# Reshaping a minibinder for a Bacillus phosphotransferase protein

Our target is the sporulation initiation phosphotransferase B C-terminal domain-containing protein from Bacillus.

The target sequence: MNNDWTLLEVLKYVRHDWMNRIQLIKGNLDLGHTENAKRVIDEIILNSRQETRLTNLNLPCLAEWIMTYNWRSRQLTLEYEILDDYRNVSLNDQLITKWMCTLCQEIEKRVDPRGENHLFLSIQERGKAHCFFFDLSGIIKDSHELERWIEQSVKSLFETEVEFIESTDENLQFQVCFSPMER

The starting binder: GHKQSYRKFVEDLPGGYRLYYRPQYSRQNRILKYKMYLIDPEGRISVLAEDPDYDEALRRALEKAAQ

The two are predicted to dock like this:
């Protein structure tokens, strides 16, 4: 589901995000909460650096999908962190993006929509492998079926294994390390 | 370059470990809690602590990291 946005929709969401950030800064300043305003500014700066790191991976489908996911999601919030400055990551962009999209759909089927459901994605290199760490928190119905789907889909599409770190009805943490594509 | 700006990384620890945090936001863009992550020298990540209060989350994470 990468790029079903019109240009006008993109501009509208970008403007609304920008205005929300500015209004939060102004609101804290109007209340005399200067340190809170500084924290909001620092977070904007950190997020801008993270967007640069994300686009530097040279995975444009994935980057677009990540940056726009929260614009329409209702049950699940996506956050991310690229742990270092990586360039030209050798992964199949469309395949990883499709899998990420399907993963979030499978999560959305299995979380309580009344909960605060959050998926955190961290990307790092470990040697030549590209490791995606996932931290899902919220209210997870049937976490074992979600684990099974994750395990089967990763093995089928990428011929690798999933490392599950924590698995409860409230927290699911796992990591997948992808081998670089041959050039 | 890394110095004094507010960051998601808290510090590098002895033995090649790294500690970092992230806020978890509600749908109304309010911070619900802070999660403290440990990254080991091989790059494996685990959650050490979480708390609505940053200083408490950090305190608990540092306690667990010392174990």
């Amino acid at each position: 589901m990468n790029n079903d946005w019109t240009l006008l929709e993109v501009l509208k969401y970008v403007r609304h995000d920008w205005m929300n950030r500015i209004q939060l800064i102004k609101g804290n300043l109007d209340l005399g909460h200067t340190e809170n305003a500084k924290r909001v500014i620092d977070e904007i700066i950190l997020n801008s650096r993270q967007e640069t790191r994300l686009t530097n991976l040279n995975l444009p489908c994935l980057a677009e999908w990540i940056m726009t996911y929260n614009w329409r999601s209702r049950q699940l919030t996506l956050e991310y962190e690229i742990l270092d400055d990586y360039r030209n990551v050798s992964l199949n962009d469309q395949l990883i993006t499709k899998w990420m999209c399907t993963l979030c759909q499978e999560i959305e089927k299995r979380v309580d929509p009344r909960g605060e459901n959050h998926l955190f994605l961290s990307i790092q290199e470990r040697g030549k492998a590209h490791c995606f760490f996932f931290d899902l928190s919220g209210i997870i119905k049937d976490s074992h079926e979600l684990e099974r789907w994750i395990e089967q889909s990763v093995k089928s599409l990428f011929e690798t294994e999933v490392e599950f770190i924590e698995s409860t009805d409230e927290n699911l943490q796992f990591q997948v390390c992808f081998s670089p594509m041959e050039r | 370059g890394h110095k004094q700006s507010y960051r998601k990384f808290v510090e590098d620890l002895p033995g090649g470990y790294r500690l970092y945090y992230r806020p978890q936001y509600s749908r109304q863009n309010r911070i619900l809690k802070y999660k403290m992550y440990l990254i080991d020298p091989e790059g494996r990540i685990s959650v050490l602590a979480e708390d609505p209060d940053y200083d408490e989350a950090l305190r608990r994470a540092l306690e667990k990291a010392a174990q």

Every structure and outcome we discuss comes from computer prediction, and nothing is measured in a lab.

## Ser5 to Gly and Gln24 to Leu

We begin with two replacements in the binder. Ser5, in a loop, has no lasting contact, while Gln24, on strand 3, rests on the target's His118 and hydrogen-bonds to its Ser137.

The pair is predicted to strengthen binding and becomes the current lead. Leucine stays on His118 without the hydrogen bond, and glycine makes no steady contact. A nonpolar side chain may suit the histidine ring, but we cannot divide the credit.

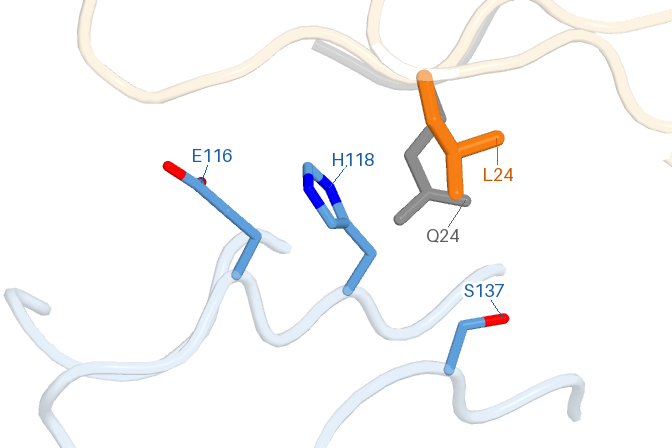
Gln24 to Leu near target Glu116, His118 and Ser137, with the old side chain gray, the new one orange and target residues blue. In every panel, a dashed line is a polar contact in that particular model; the text counts only contacts that most of the models share.

## Tyr25 to Lys and Lys35 to Arg

The binder's Tyr25 hydrogen-bonds to target Glu43 and, through its backbone, to target His118. Lys35, on strand 4, forms a salt bridge with the target's Asp135 and a hydrogen bond with its Ser137.

This candidate ranks lower. Lys25 makes a salt bridge with Glu43, and Arg35 keeps the one with Asp135 but trades Ser137 for target Asn171. Favorable charge pairs are evidently not enough, though either replacement could be responsible.

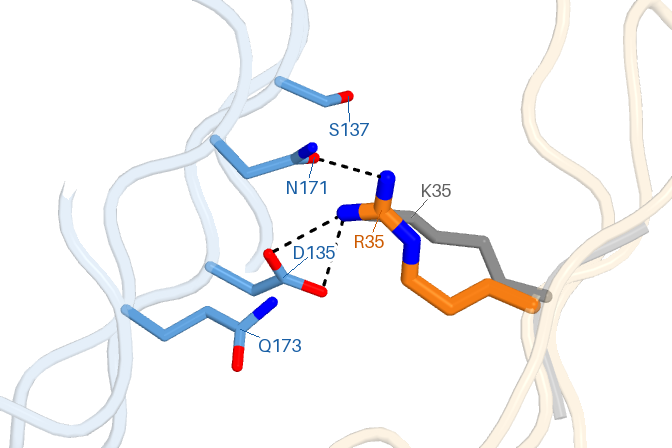
Lys35 to Arg, with target Asp135, Ser137, Asn171 and Gln173.

## Lys35 to His

Now we change Lys35 alone, the partner of target Asp135 and Ser137.

Predicted binding weakens sharply. Histidine hydrogen-bonds to Asp135, but the salt bridge and the Ser137 bond are gone. Being shorter and mostly uncharged, it probably cannot serve both partners as lysine does.

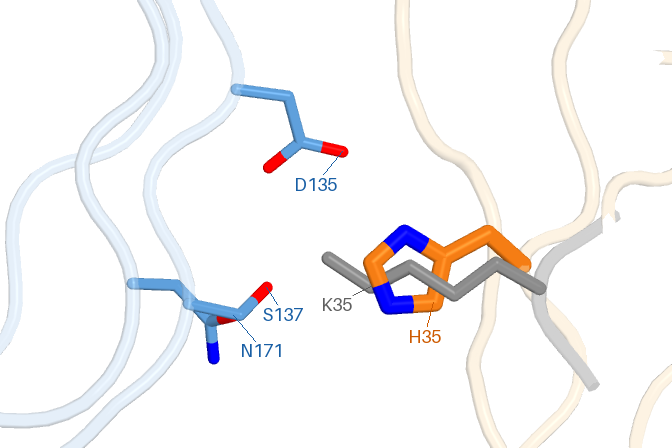
Lys35 to His beside target Asp135, Ser137 and Asn171.

## Gln4 to Asp and Arg44 to Phe

On the binder's first strand, Gln4 has no stable partner. Arg44, on strand 5, pairs with target Glu163 while sitting near the like charge of target Arg126.

The result is a poorer predicted binder. Phenylalanine lies against Arg126 and gives up the salt bridge, while Asp4 grazes the target's Glu81 and Leu83. The lost charge pair may outweigh the relieved repulsion, or an acid near Glu81 may be unwelcome.

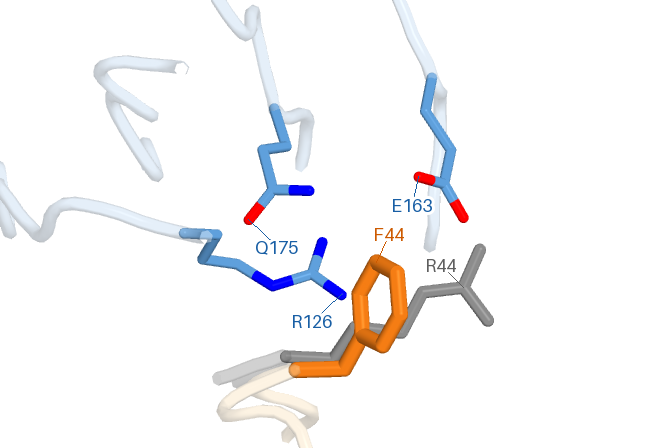
Arg44 to Phe, with target Arg126, Glu163 and Gln175.

## Lys3 to Phe, Tyr25 to Phe and Ser26 to Gly

Here the binder's Lys3 has no steady contact, Tyr25 bonds to target Glu43 and His118, and Ser26 only brushes target Glu116.

Together the replacements are predicted to weaken binding. Phe3 settles against Glu43, and Gly26 still just brushes Glu116. Phe25 keeps the backbone bond to His118 but has no hydroxyl to offer Glu43, which is one possible cost among these changes.

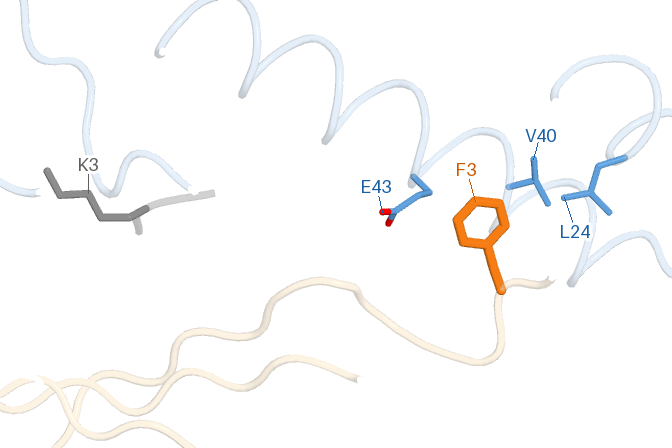
Lys3 to Phe near target Leu24, Val40 and Glu43, with the old binder overlaid on the new pose.

## Arg27 to Ile

From a binder loop, Arg27 hydrogen-bonds to the backbone of target Pro113 and Gly115. It also lies along target Glu116 and bonds to it through its own backbone.

With isoleucine, the candidate ranks far lower. Only the backbone bond to Glu116 survives. Arginine's long reach and hydrogen-bond donors seem well matched to a loop's backbone carbonyls, and isoleucine has neither.

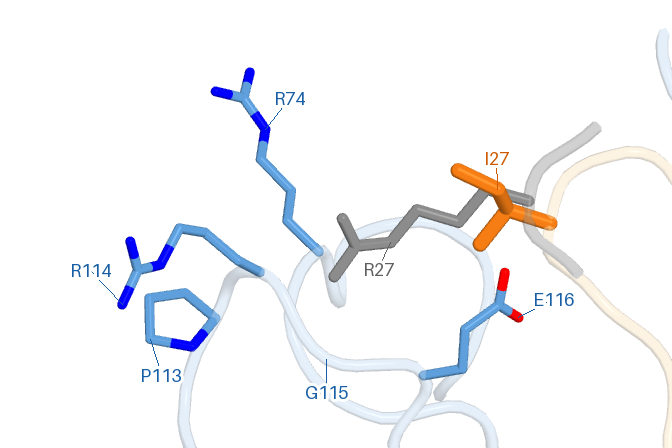
Arg27 to Ile, with target Arg74 and the stretch from Pro113 to Glu116.

## Tyr6 to Glu and Val47 to Lys

The binder's Tyr6 leans on Asn47 in a target helix, and its Val47 leans on Gln173 in a target strand.

Predicted binding is essentially unchanged, so we keep the current lead. Glu6 meets target Leu46, and Lys47 forms a salt bridge with target Asp135. The pose shifts too, moving the salt bridge of binder Arg22 from target Glu79 to Glu81 and taking binder Leu32 off target Glu116. Gains and losses may cancel.

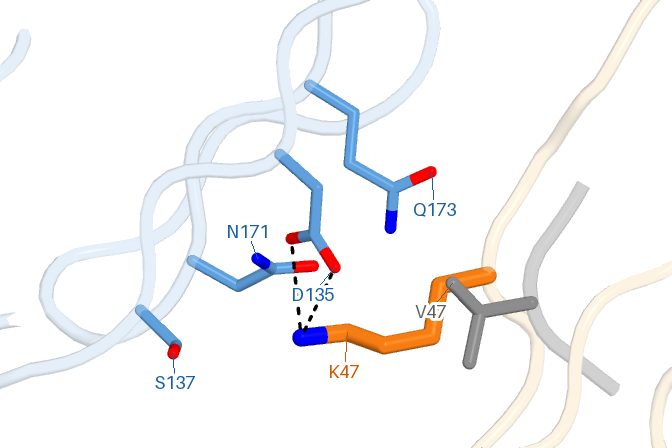
Val47 to Lys among target Asp135, Ser137, Asn171 and Gln173.

## Tyr25 to Trp and Arg27 to Trp

Tryptophan now replaces both Tyr25, which bonds to target Glu43 and His118, and Arg27, which bonds to the target loop around Gly115.

This is a much poorer predicted binder. The pose moves, both positions lose their hydrogen bonds, and the new rings make only glancing contact. They may be too bulky here, although losing Arg27 could be enough by itself.

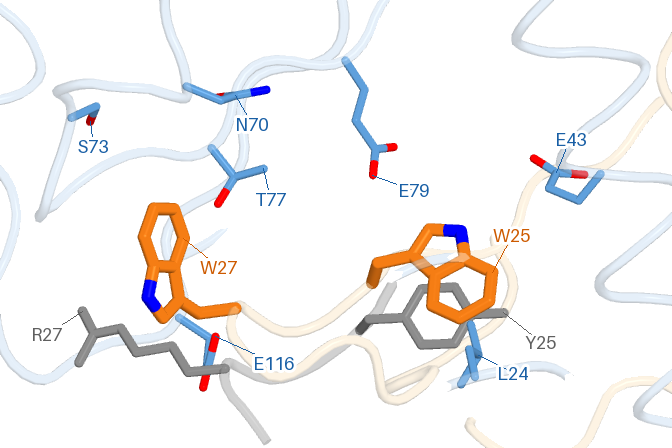
Tyr25 to Trp and Arg27 to Trp, with target residues including Leu24, Glu43, Glu79 and Glu116.

## Ile45 to Met

Ile45, on the binder's fifth strand, sits against target Phe133.

The ranking hardly moves, and the current lead stands. Methionine keeps Phe133 and also reaches target Ser122 as the pose shifts. This aromatic patch appears to accept either hydrophobic side chain.

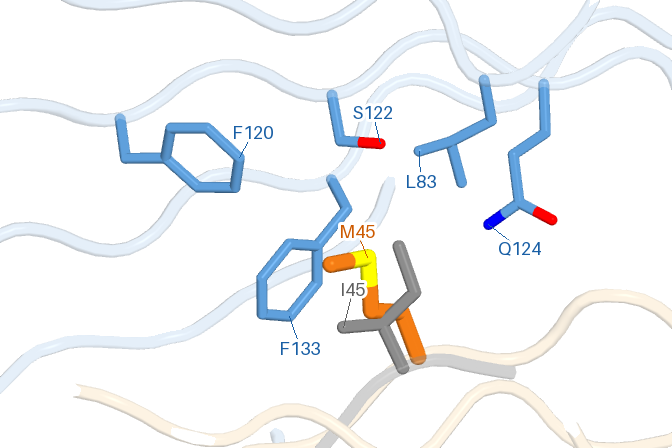
Ile45 to Met, with target Leu83, Phe120, Ser122, Gln124 and Phe133.

## Gln4 to Asp and Leu32 to Asn

Next we replace the binder's Gln4, which has no regular contact, along with Leu32, which lies against target Glu116.

The candidate ranks lower. Asp4 finds no partner, and Asn32 scarcely reaches Glu116. Leucine may cover glutamate's carbon chain better, but Asp4 has now appeared in two poorer candidates and could share the blame.

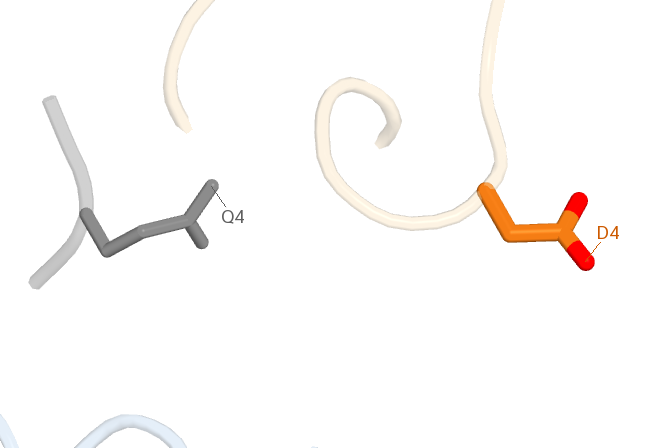
Gln4 to Asp, with the old binder overlaid on the new pose and no target residue near enough to draw.

## Asn29 to Met

The binder's Asn29, in a loop, lightly touches Leu24 of the target.

Methionine makes no real difference to predicted binding and is not kept. It spreads over the target's Leu24, Val40 and Glu43, and its backbone bonds to target Arg39. The contacts do not explain why this brings no gain.

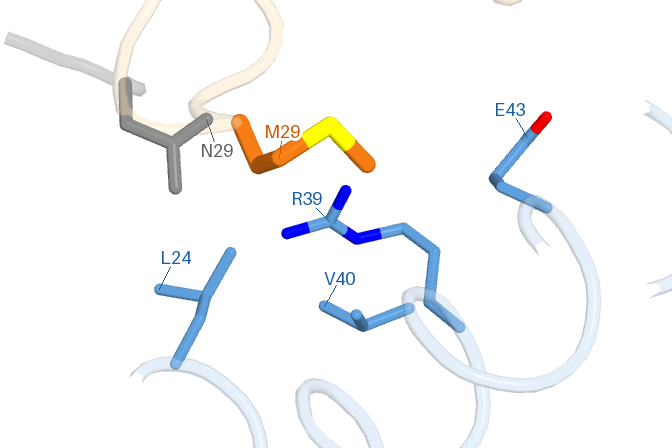
Asn29 to Met against target Leu24, Arg39, Val40 and Glu43.

## Arg27 to Tyr

We return to binder Arg27 and its contacts with target Pro113, Gly115 and Glu116.

Tyrosine is predicted to weaken binding. It lies on the target's Glu116 and His118 and hydrogen-bonds to the backbone of Asn117, but the Pro113 and Gly115 bonds disappear, and binder Leu32 leaves Glu116. A hydroxyl seems only a partial substitute for arginine's charged tip.

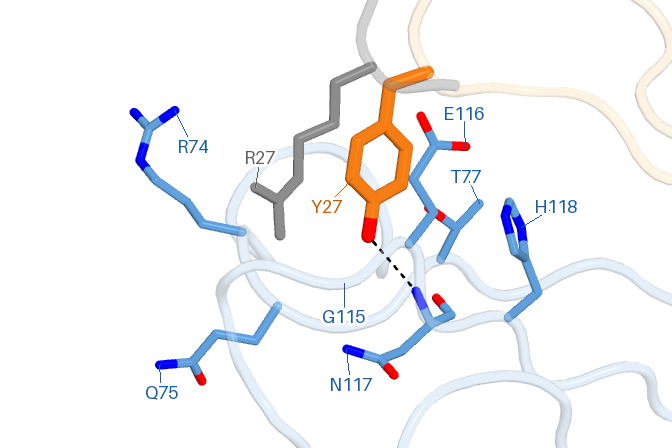
Arg27 to Tyr, with target residues including Gly115, Glu116, Asn117 and His118.

## Lys3 to Val, Tyr6 to Gln and Arg22 to Leu

In the current lead, Lys3 has no lasting contact and Tyr6 rests on target Asn47. Arg22, on strand 3, lies on target Phe120 and forms a salt bridge with target Glu79.

This candidate is a better predicted binder and takes over as the current lead. Val3 meets target Glu43, while Gln6 bonds to that residue through its backbone and touches target Leu46. Binder Gln4 now engages the target's Asn47 and Glu79. Leu22 keeps Phe120 without the salt bridge. Closer seating of the binder's N-terminal segment may explain the gain.

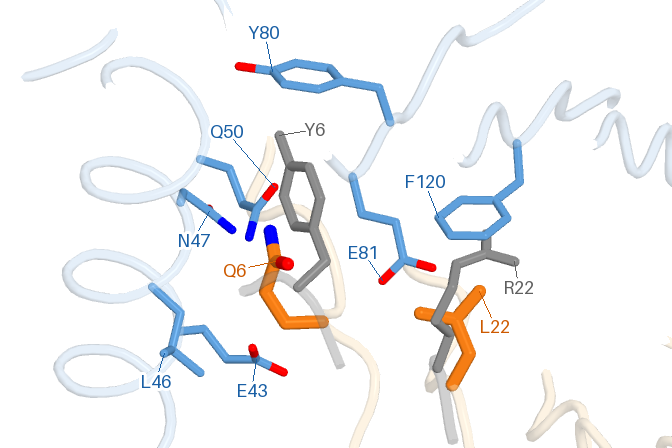
Tyr6 to Gln and Arg22 to Leu, with target residues including Glu43, Leu46, Asn47 and Phe120.

## Gln6 to Leu, Arg7 to Lys and Lys35 to Thr

The binder's Gln6 contacts target Glu43 and Leu46. Arg7 pairs with target Glu81 and rests on Leu83, and Lys35 holds target Asp135 and Ser137.

The ranking drops steeply. Leu6 retains only Leu46, Lys7 has no steady partner, and Thr35 barely reaches Asp135. Both salt bridges are lost. The histidine result makes position 35 a likely contributor, though we cannot isolate it here.

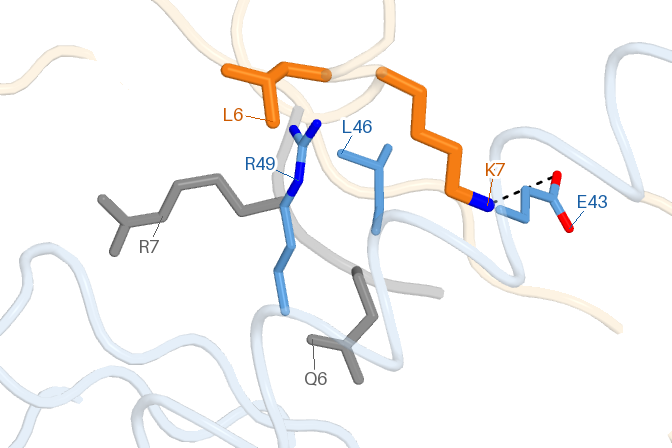
Gln6 to Leu and Arg7 to Lys near target Glu43, Leu46 and Arg49, with the old binder overlaid on the new pose.

## Leu22 to Val and Asn29 to Phe

Binder Leu22 covers target Phe120, and binder Asn29 now rests against the target's Leu24.

These replacements are predicted to weaken binding greatly. Valine loses Phe120, while phenylalanine spreads over the target's Leu24, Arg39, Val40 and Glu43. The pose shifts, and the binder's own Val3 and Leu24 lose their partners. Valine may be too short, or the rigid ring may push the binder out of place.

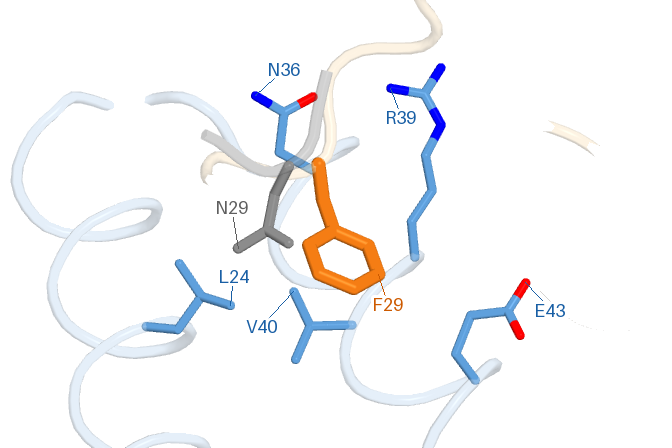
Asn29 to Phe near target Leu24, Arg39, Val40 and Glu43, with the old binder overlaid on the new pose.

## Leu22 to Arg

Now Leu22, lying on target Phe120, changes alone, back to the starting arginine.

The candidate ranks higher and becomes the current lead. Arginine keeps Phe120 and restores the salt bridge with target Glu79, so it apparently suits both the ring and the acid. The earlier gain therefore probably came from Val3, Gln6 or both, in spite of Leu22.

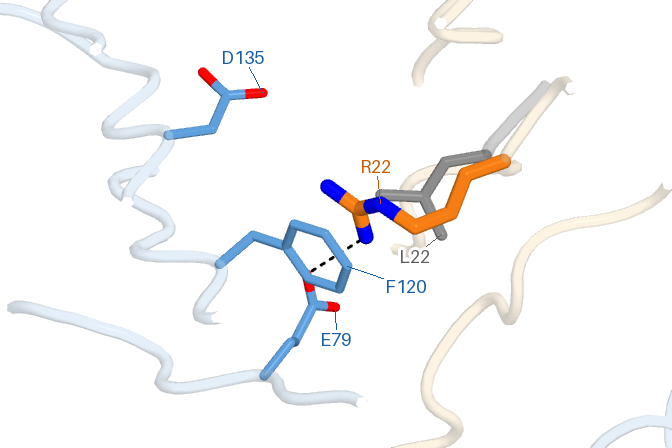
Leu22 to Arg, with target Glu79, Phe120 and Asp135.

## Arg27 to Val and Glu50 to Asp

Binder Arg27 now bonds to the backbone of target Arg74 and Gly115 and also holds Glu116. Binder Glu50 hydrogen-bonds to target Asn171.

We get a poorer predicted binder. Val27 only skims the target's Thr77 and Glu116, and Asp50 hardly reaches Asn171. Both shorter side chains lose their hydrogen bonds, and the other results at position 27 make valine a likely contributor.

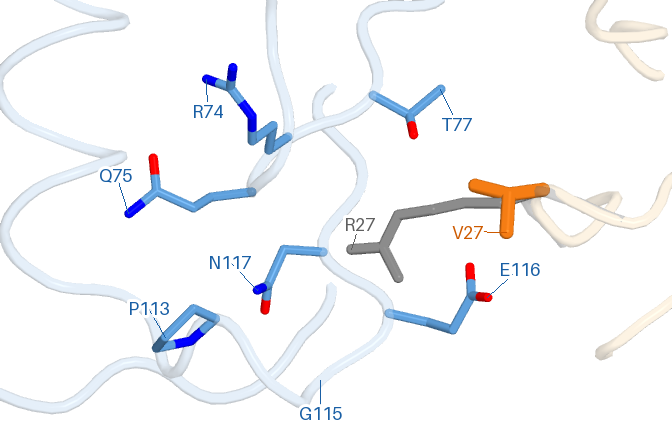
Arg27 to Val, with target residues including Arg74, Thr77, Gly115 and Glu116.

## Gln4 to Arg

In the current lead, Gln4 nestles against the target's Asn47, Glu79 and Tyr80. Its backbone bonds to Asn47, and its side chain to the backbone of Tyr80.

Arginine ranks far lower. It merely grazes target Glu43 and Glu79, while binder His2 loses target Thr77 and Glu79, and binder Gln6 loses its bond to Glu43. Despite the nearby acids, the larger side chain seems to unseat this segment.

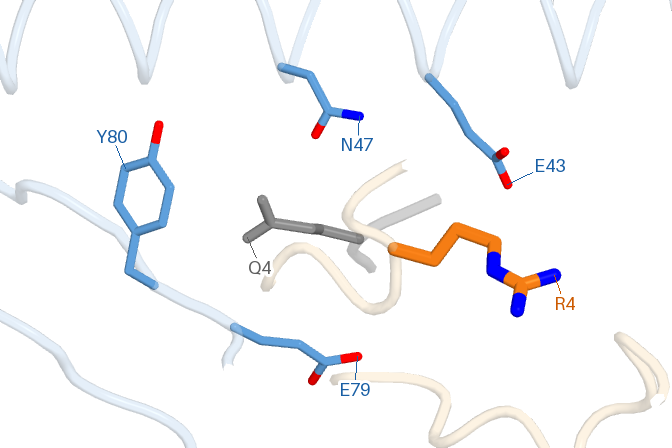
Gln4 to Arg among target Glu43, Asn47, Glu79 and Tyr80.

## What this target wants

The best design is the candidate with Arg22 restored. It carries Lys3 to Val, Ser5 to Gly, Tyr6 to Gln and Gln24 to Leu, and it ranks far above the start, with a confidently predicted interface.

Its sequence: GHVQGQRKFVEDLPGGYRLYYRPLYSRQNRILKYKMYLIDPEGRISVLAEDPDYDEALRRALEKAAQ

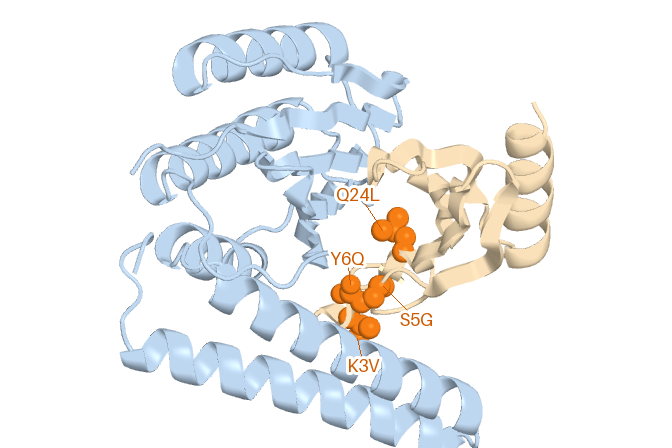
The final complex, with the target pale blue, the binder pale orange and side chains that differ from the start as orange spheres.

The predictions favor long, basic side chains at three binder positions: Arg22 for the target's Glu79 and Phe120, Arg27 for its loop backbone around Gly115, and Lys35 for its Asp135 and Ser137. They also favor Gln4, which in this design fits between the target's Asn47 and Tyr80. Each has support from a single replacement.

The evidence for Val3, Gly5, Gln6 and Leu24 comes from grouped replacements, as does the case for keeping Arg7, Tyr25, Leu32, Arg44 and Glu50. Over target Phe133, binder position 45 accepts isoleucine or methionine. Binder Tyr37 covers target Phe120 and Phe133 and bonds to Asp135, but remains untested.

The predictions argue against shortening or neutralizing those three basic residues, against hydrophobic or aromatic replacements at position 27, and against arginine at position 4. Extra contact alone, as with methionine at position 29, earns nothing here. What they favor is a side chain whose length and chemistry both match its partner.